The site on this bacterial ribosomal subunit interface protein offers a binder little plain hydrophobic surface. An exposed strand edge presents backbone groups for hydrogen bonding, with a helix on one side and a sheet face on the other, where a few nonpolar side chains lie among lysines and glutamates. All structures and effects here are computed, with each outcome drawn from a comparison of predicted interfaces, and nothing is measured.

Target: MHLSIFTKKLTDIEKDLLETYLKTKTPRLEKFLTEFDEDAVKLQVIAEKFINKNAYKVEMILEIPKIGNKPLCASEDSRDLQKAVDLAKDKLVEQIKKGMDLLHHQNQRAT

Starting minibinder: NSEPLSFFRARLGDDSVMIPKPEGMSVEEAEREAERTIRRAARRRGEPDPEELIRAIKEVIRREMAQ

Computed backbone of the complex, before any changes:
Amino acid sequence: MHLSIFTKKLTDIEKDLLETYLKTKTPRLEKFLTEFDEDAVKLQVIAEKFINKNAYKVEMILEIPKIGNKPLCASEDSRDLQKAVDLAKDKLVEQIKKGMDLLHHQNQRAT
Amino acid sequence: NSEPLSFFRARLGDDSVMIPKPEGMSVEEAEREAERTIRRAARRRGEPDPEELIRAIKEVIRREMAQ
Repeated sequence: MHLSIFTKKLTDIEKDLLETYLKTKTPRLEKFLTEFDEDAVKLQVIAEKFINKNAYKVEMILEIPKIGNKPLCASEDSRDLQKAVDLAKDKLVEQIKKGMDLLHHQNQRAT
Repeated sequence: NSEPLSFFRARLGDDSVMIPKPEGMSVEEAEREAERTIRRAARRRGEPDPEELIRAIKEVIRREMAQ
């Protein structure tokens, strides 16, 4: 899985935390995507700090071959950067599960 | 033999981008992925002008992949 990260208004410490935390979380996402080529699965993470709200928004955009024509997207806000990541990841996992169920249903028709 | 992912990195003002160093990806593919990443982020945030950051990360990619 190819992970790219875009940040806005994060400090260097926050960027390092985000990068490190995402690296621990991406293997957990990959466990749901083992039937796809690693090079074909692309995850983009967009993190922005809203200083006036003292909050972070984390968006995840996941491109998976053969699951629809559009990427799967999840977004969450939190005052805690790691919690925003966790919440967005949880939403994304639910979308992956639904997409995989649909794909496997189609494959079952072929047998 | 897996190495931890490393990134091509660029900054411009408040913005940063980190693009994974690809296995099996050409320079052109890496540049395209970086541009897509930055343009998508700009569209989602309503930011008007990502071109300097795109140019910066492409220069990094070309320089480091040529080595």

The 67-residue binder pairs its second strand with the target's edge at Ile5, Thr7 and Lys9. Its first strand faces the target helix, and its first helix crosses the sheet. Each candidate is made from, and compared with, the best design so far, the incumbent.

F7R is predicted to be strongly deleterious. Binder Phe7, on the first strand, rests against target Leu3, Glu19 and Lys23, and with arginine there no reliable complex emerges. The ring probably provides nonpolar cover that a charged side chain cannot, even with a glutamate nearby.

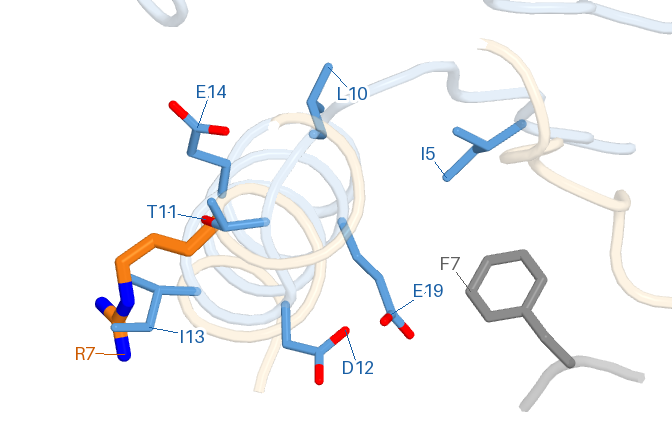
F7R overlaid on the earlier pose near target Ile5 and Glu19, with the old side chain gray, the new one orange and target residues blue. Only one of the repeated predictions is pictured each time, with dashes for its possible hydrogen bonds; only those that persist from model to model count as bonds in the text.

E3A+S16T is predicted to be beneficial and becomes the incumbent. Binder loop position 3 makes no lasting contact either way. On the pairing strand, Thr16 keeps serine's backbone bonding to target Thr7 and its hydrogen bond to Lys15, while binder Arg9 gains a salt bridge to target Asp16. Threonine's preference for strands may help, though the mutations are not separated.

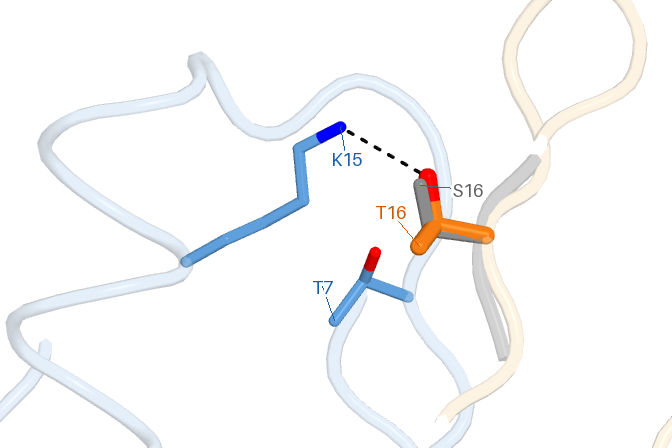
S16T beside target Thr7 and Lys15.

For I19S, the prediction is strongly deleterious. Binder Ile19 only grazes target Ser4, yet the serine variant has no dependable pose. So small a contact does not explain this; isoleucine may instead support the pairing strand within the binder's fold.

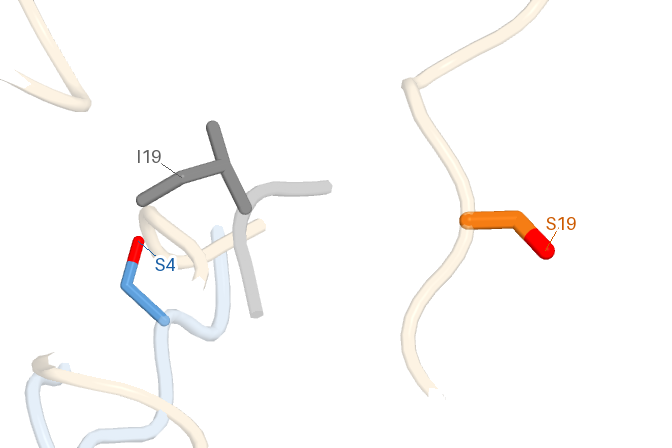
I19S overlaid on the earlier pose beside target Ser4.

T16S+M18L is predicted to be deleterious. Ser16 retains threonine's contacts. Leu18 keeps its backbone pairing with target Ile5 but exchanges methionine's packing against Ile5 and Lys15 for contact with Glu19, and binder Phe7 loses Ile5 and Glu19. Looser packing is a plausible cause, with either mutation possibly responsible.

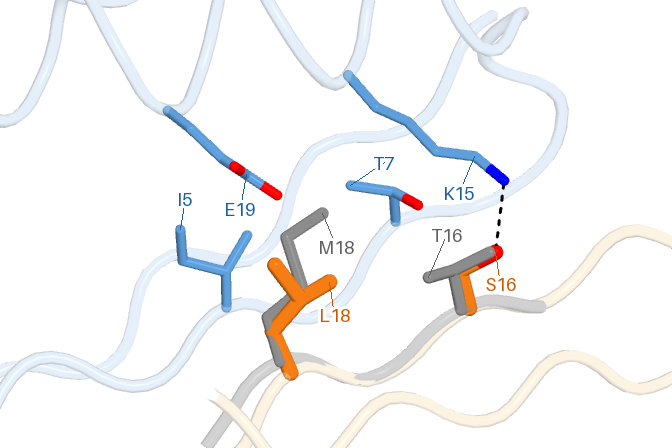
T16S+M18L with target Ile5, Thr7, Lys15 and Glu19.

M25D+E47K is predicted to be strongly deleterious. Both sit in binder loops, where Met25 brushes target His2 and Glu47 forms a salt bridge with target Lys8. The variant cannot be placed with confidence. Facing Lys8 with another lysine may be repulsive, but replacing methionine with an acid could also disturb the binder.

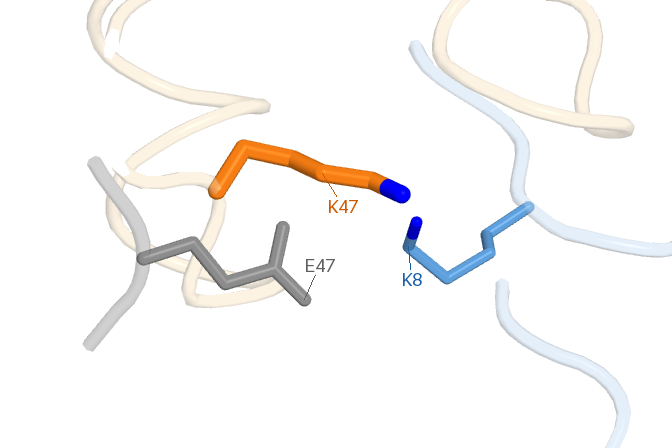
E47K overlaid on the earlier pose beside target Lys8.

A41G is predicted to be beneficial and is carried forward. Ala41, in the binder's first helix, contacts target Phe6 and Ile46, whereas glycine only skims Gln44. Salt bridges from binder Glu33 to target Lys42 and from binder Arg36 to target Glu63 also disappear. These losses do not explain a gain; perhaps removing the methyl lets the helix settle differently.

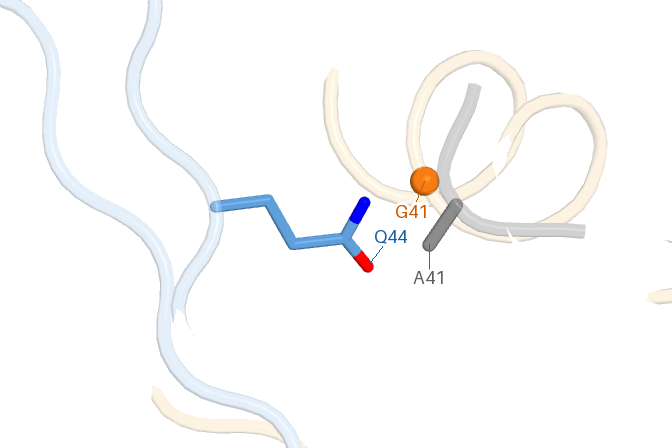
A41G near target Gln44, with the old binder overlaid on the new pose.

M18L on this incumbent is predicted to be strongly deleterious. Leucine preserves the backbone pairing and the contacts with target Ile5 and Glu19, but loses Lys15. The Glu33 and Arg36 salt bridges return, so the contacts account poorly for a penalty this large.

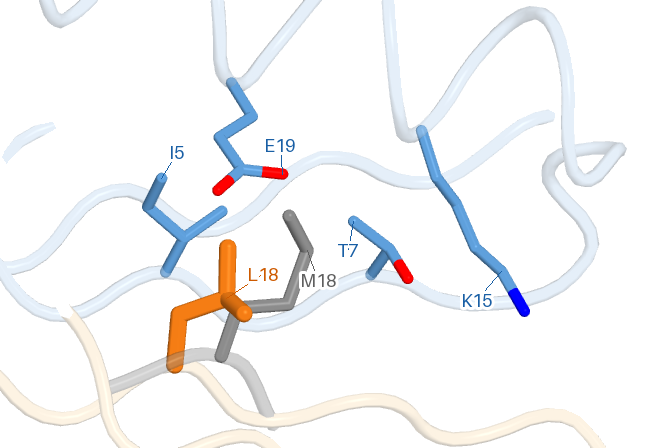
M18L among target Ile5, Thr7, Lys15 and Glu19.

The prediction for D15N+R45V is beneficial, making it the incumbent. On the pairing strand, Asn15 stays against target Phe6 but gives up aspartate's salt bridge to Lys8. In the first helix, Arg45 contacts target Phe6, Ile46 and Gln44; valine keeps Phe6, meets Lys8 and Glu48, and adds a hydrogen bond involving backbone with Lys8. A compact, uncharged side chain may sit more comfortably beside that lysine, although the credit belongs to the pair.

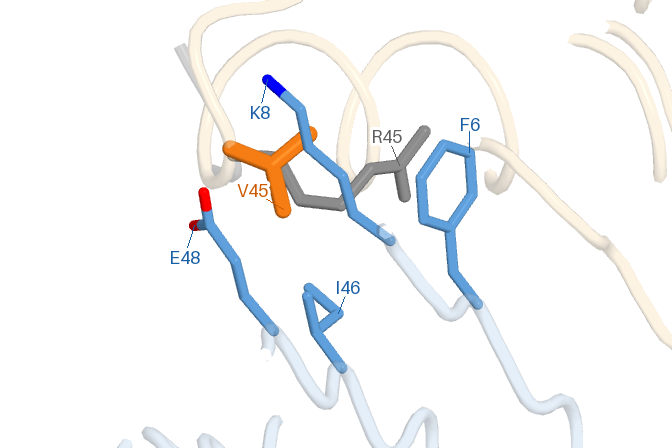
R45V with target Phe6, Lys8, Ile46 and Glu48, the old binder overlaid on the new pose.

R11E+E47D is predicted to be strongly deleterious. On the binder's first strand, Arg11 bridges to target Asp12 while lying near Lys15, and glutamate swaps which neighbour attracts and which repels. Asp47 gains a salt bridge to target Lys8 that Glu47 no longer makes. Meanwhile binder Arg44 loses its packing against target Ile46 and Glu59, which may outweigh the new ion pair.

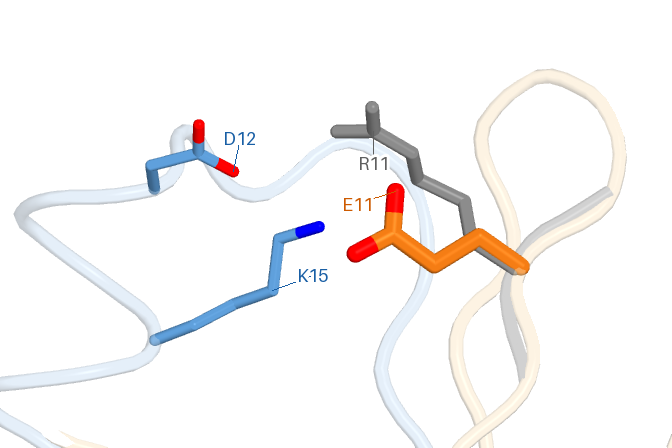
R11E between target Asp12 and Lys15.

R40E+R44L is predicted to be strongly deleterious. These arginines of the first helix both lie against target Ile61, with Arg40 bridging to Glu63 and Arg44 to Glu59. Glu40 instead sets like charge beside Glu63, and Leu44 keeps only Ile61. Arginine probably suits this patch because its stem covers nonpolar surface while its tip reaches an acid.

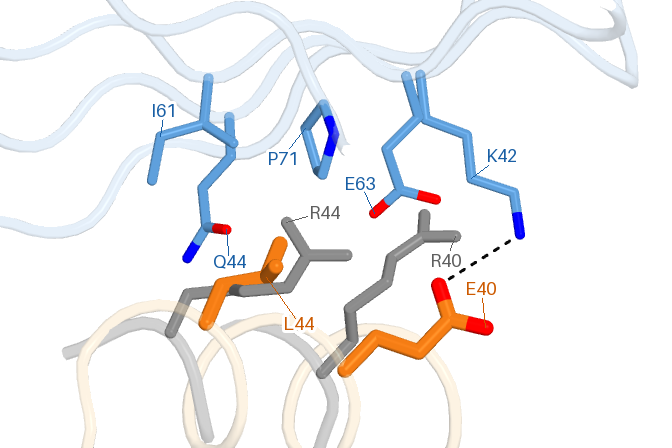
R40E+R44L near target Gln44, Ile61 and Glu63, with the old binder overlaid on the new pose.

M18L, now in the background containing Asn15 and Val45, is predicted to be neutral, and the incumbent stays. Leucine again holds target Ile5 and loses Lys15. That loss therefore cannot by itself explain the earlier penalty, and tolerance for leucine seems to depend on the rest of the binder.

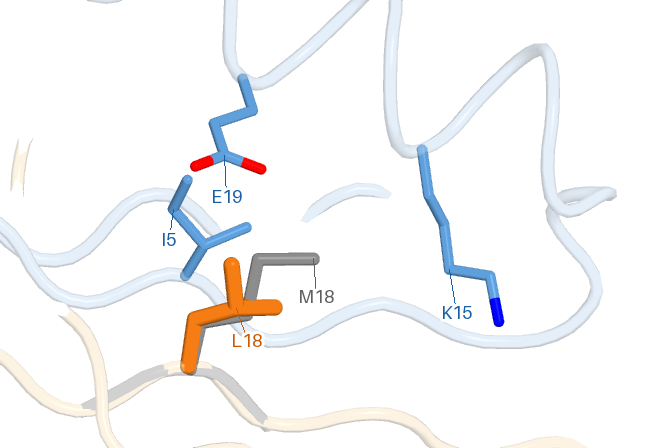
M18L with target Ile5, Lys15 and Glu19.

M18V+L53V is predicted to be strongly deleterious. Val18 keeps the backbone pairing but no longer packs against target Ile5 or Lys15. In the binder's second helix, Val53 loses leucine's contact with target Phe6, and binder Phe7 also leaves target Leu3. Valine appears too short at one or both positions.

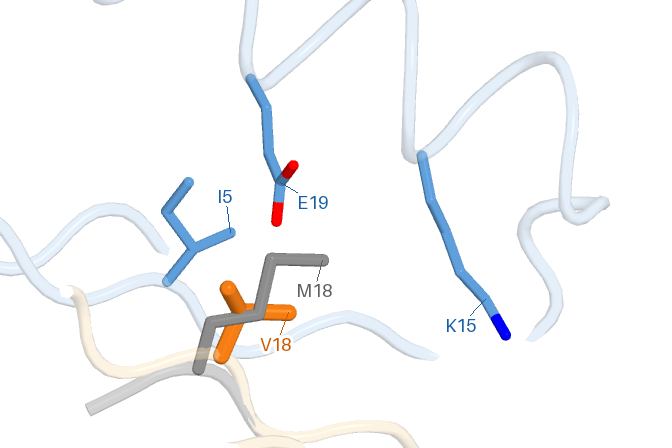
M18V near target Ile5, Lys15 and Glu19.

With R9W+T37I, the predicted effect is deleterious. Tryptophan on the first strand forfeits Arg9's salt bridge to target Glu19 and finds no stable partner. Ile37, in the first helix, keeps the hydrogen bond involving backbone with target Gln44 and adds contact with Ser4. The lost bridge is the likelier cost, though it is not isolated.

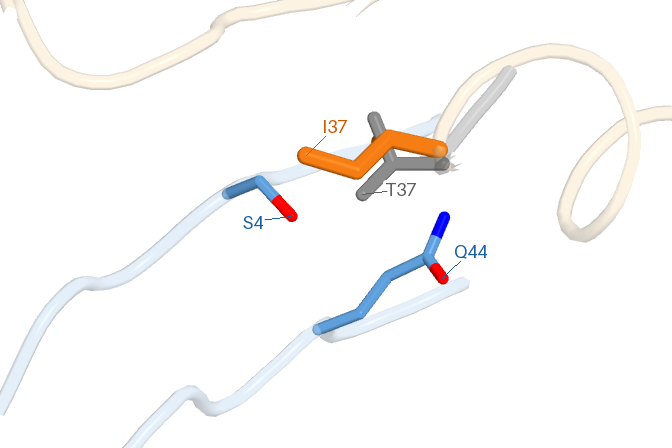
T37I beside target Ser4 and Gln44.

R11E alone is predicted to be neutral and is not adopted. The binder trades a salt bridge with target Asp12 for one with Lys15, leaving a like charge nearby in either case. This suggests that the penalty of R11E+E47D comes from E47D or from the combination.

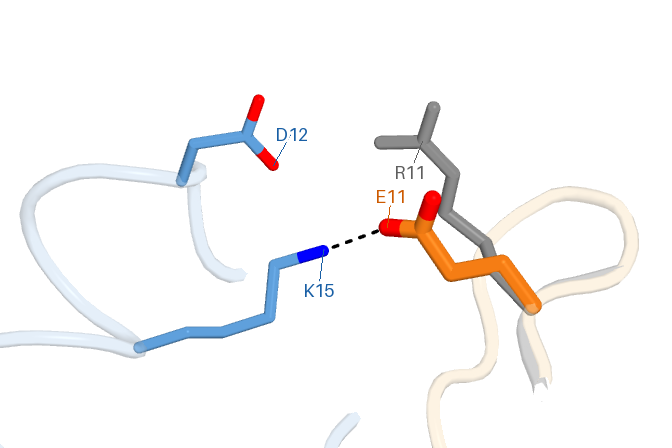
R11E with target Asp12 and Lys15.

N15A+R44Q is predicted to be deleterious. Ala15 still touches target Phe6. Gln44 of the binder retains target Ile46 but loses Ile61, and its link to Glu59 drops from a salt bridge to a hydrogen bond. Binder Asp14 and Glu47 gain bridges to target Lys8, apparently too little to compensate.

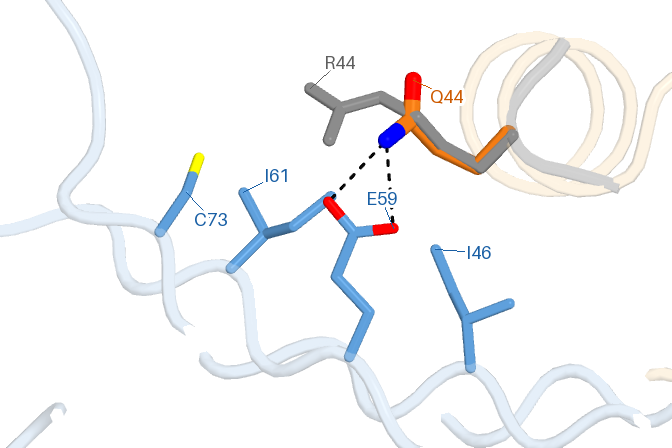
R44Q with target Ile46, Glu59, Ile61 and Cys73.

T37R+R40F is predicted to be deleterious. Binder Arg37 adds hydrogen bonds to target Ser4 and to the backbone of His2 and Leu43. Phe40 covers target Ile61 but cannot replace arginine's bonds to Gln44 and Glu63. Those interactions may be worth more than the new ones, whose polar groups must also shed water.

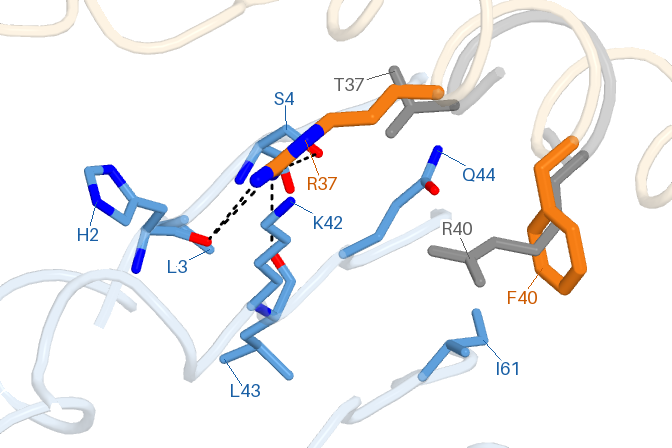
T37R+R40F with target His2, Ser4, Leu43, Gln44 and Ile61.

A42I is predicted to be strongly deleterious. Ala42, in the first helix, lightly contacts target Phe6, whereas isoleucine meets Ile61. Binder Arg44 loses Ile61 and binder Leu53 loses Phe6, suggesting that the extra bulk shifts the helices across the sheet.

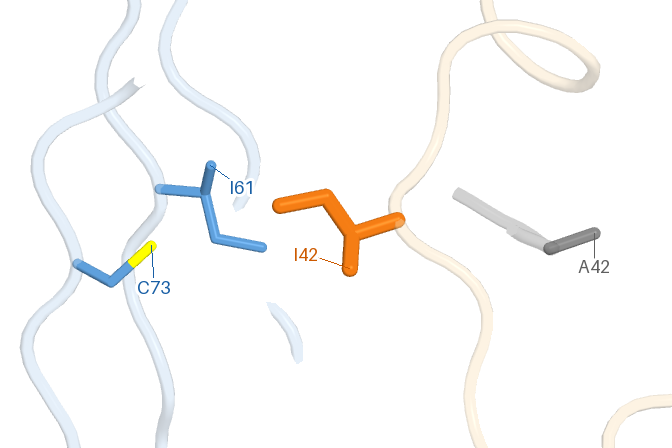
A42I near target Ile61 and Cys73, with the old binder overlaid on the new pose.

N1V+L5V is predicted to be deleterious. The binder's first residue has no persistent contact in either form. Leu5, in the same loop, lies against target Lys23, which valine scarcely reaches, and binder Arg44 loses target Ile61. The shorter side chain may contribute, but N1V is not ruled out.

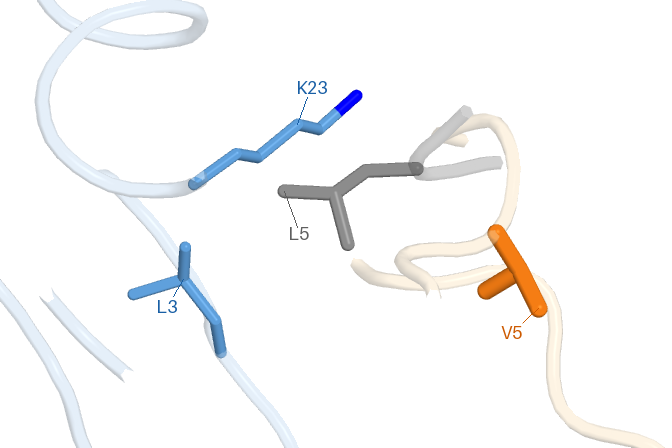
L5V near target Leu3 and Lys23.

The best design overall carries E3A+D15N+S16T+A41G+R45V. It is predicted to be far better than the start, with a confidently modelled interface.

Final minibinder: NSAPLSFFRARLGDNTVMIPKPEGMSVEEAEREAERTIRRGARRVGEPDPEELIRAIKEVIRREMAQ

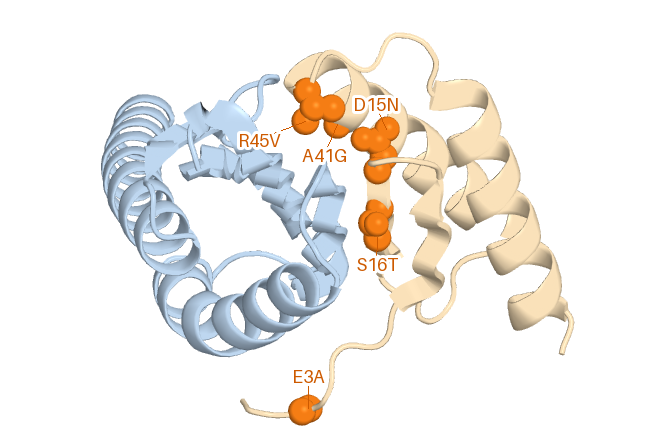
The final complex, with the target pale blue, the binder pale orange and the side chains that differ from the start as orange spheres.

The predictions favor a binder whose positions 14, 16 and 18 pair with the backbone of target Lys9, Thr7 and Ile5. Along that strand they favor threonine at 16, isoleucine at 19 and a side chain at 18 long enough to cover target Ile5, with methionine more dependable than leucine. Toward the target helix, the preferred design keeps aromatic Phe7, Leu5 against target Lys23 and Arg9 opposite target Glu19, while position 11 accepts either charge.

On the sheet, the predictions favor arginines at binder positions 40 and 44, spanning target Ile61 to reach Glu63 and Glu59, and small residues at 41 and 42. Target Phe6 is surrounded by the binder's uncharged Asn15, Val17, Val45 and Leu53. Preferences drawn from paired mutations remain tentative. The changes to avoid are arginine at 7, serine at 19, bulk at 42, shortened hydrophobic contacts and removal of the sheet-facing arginines, and extra salt bridges to target Lys8 are no guarantee of a better predicted interface.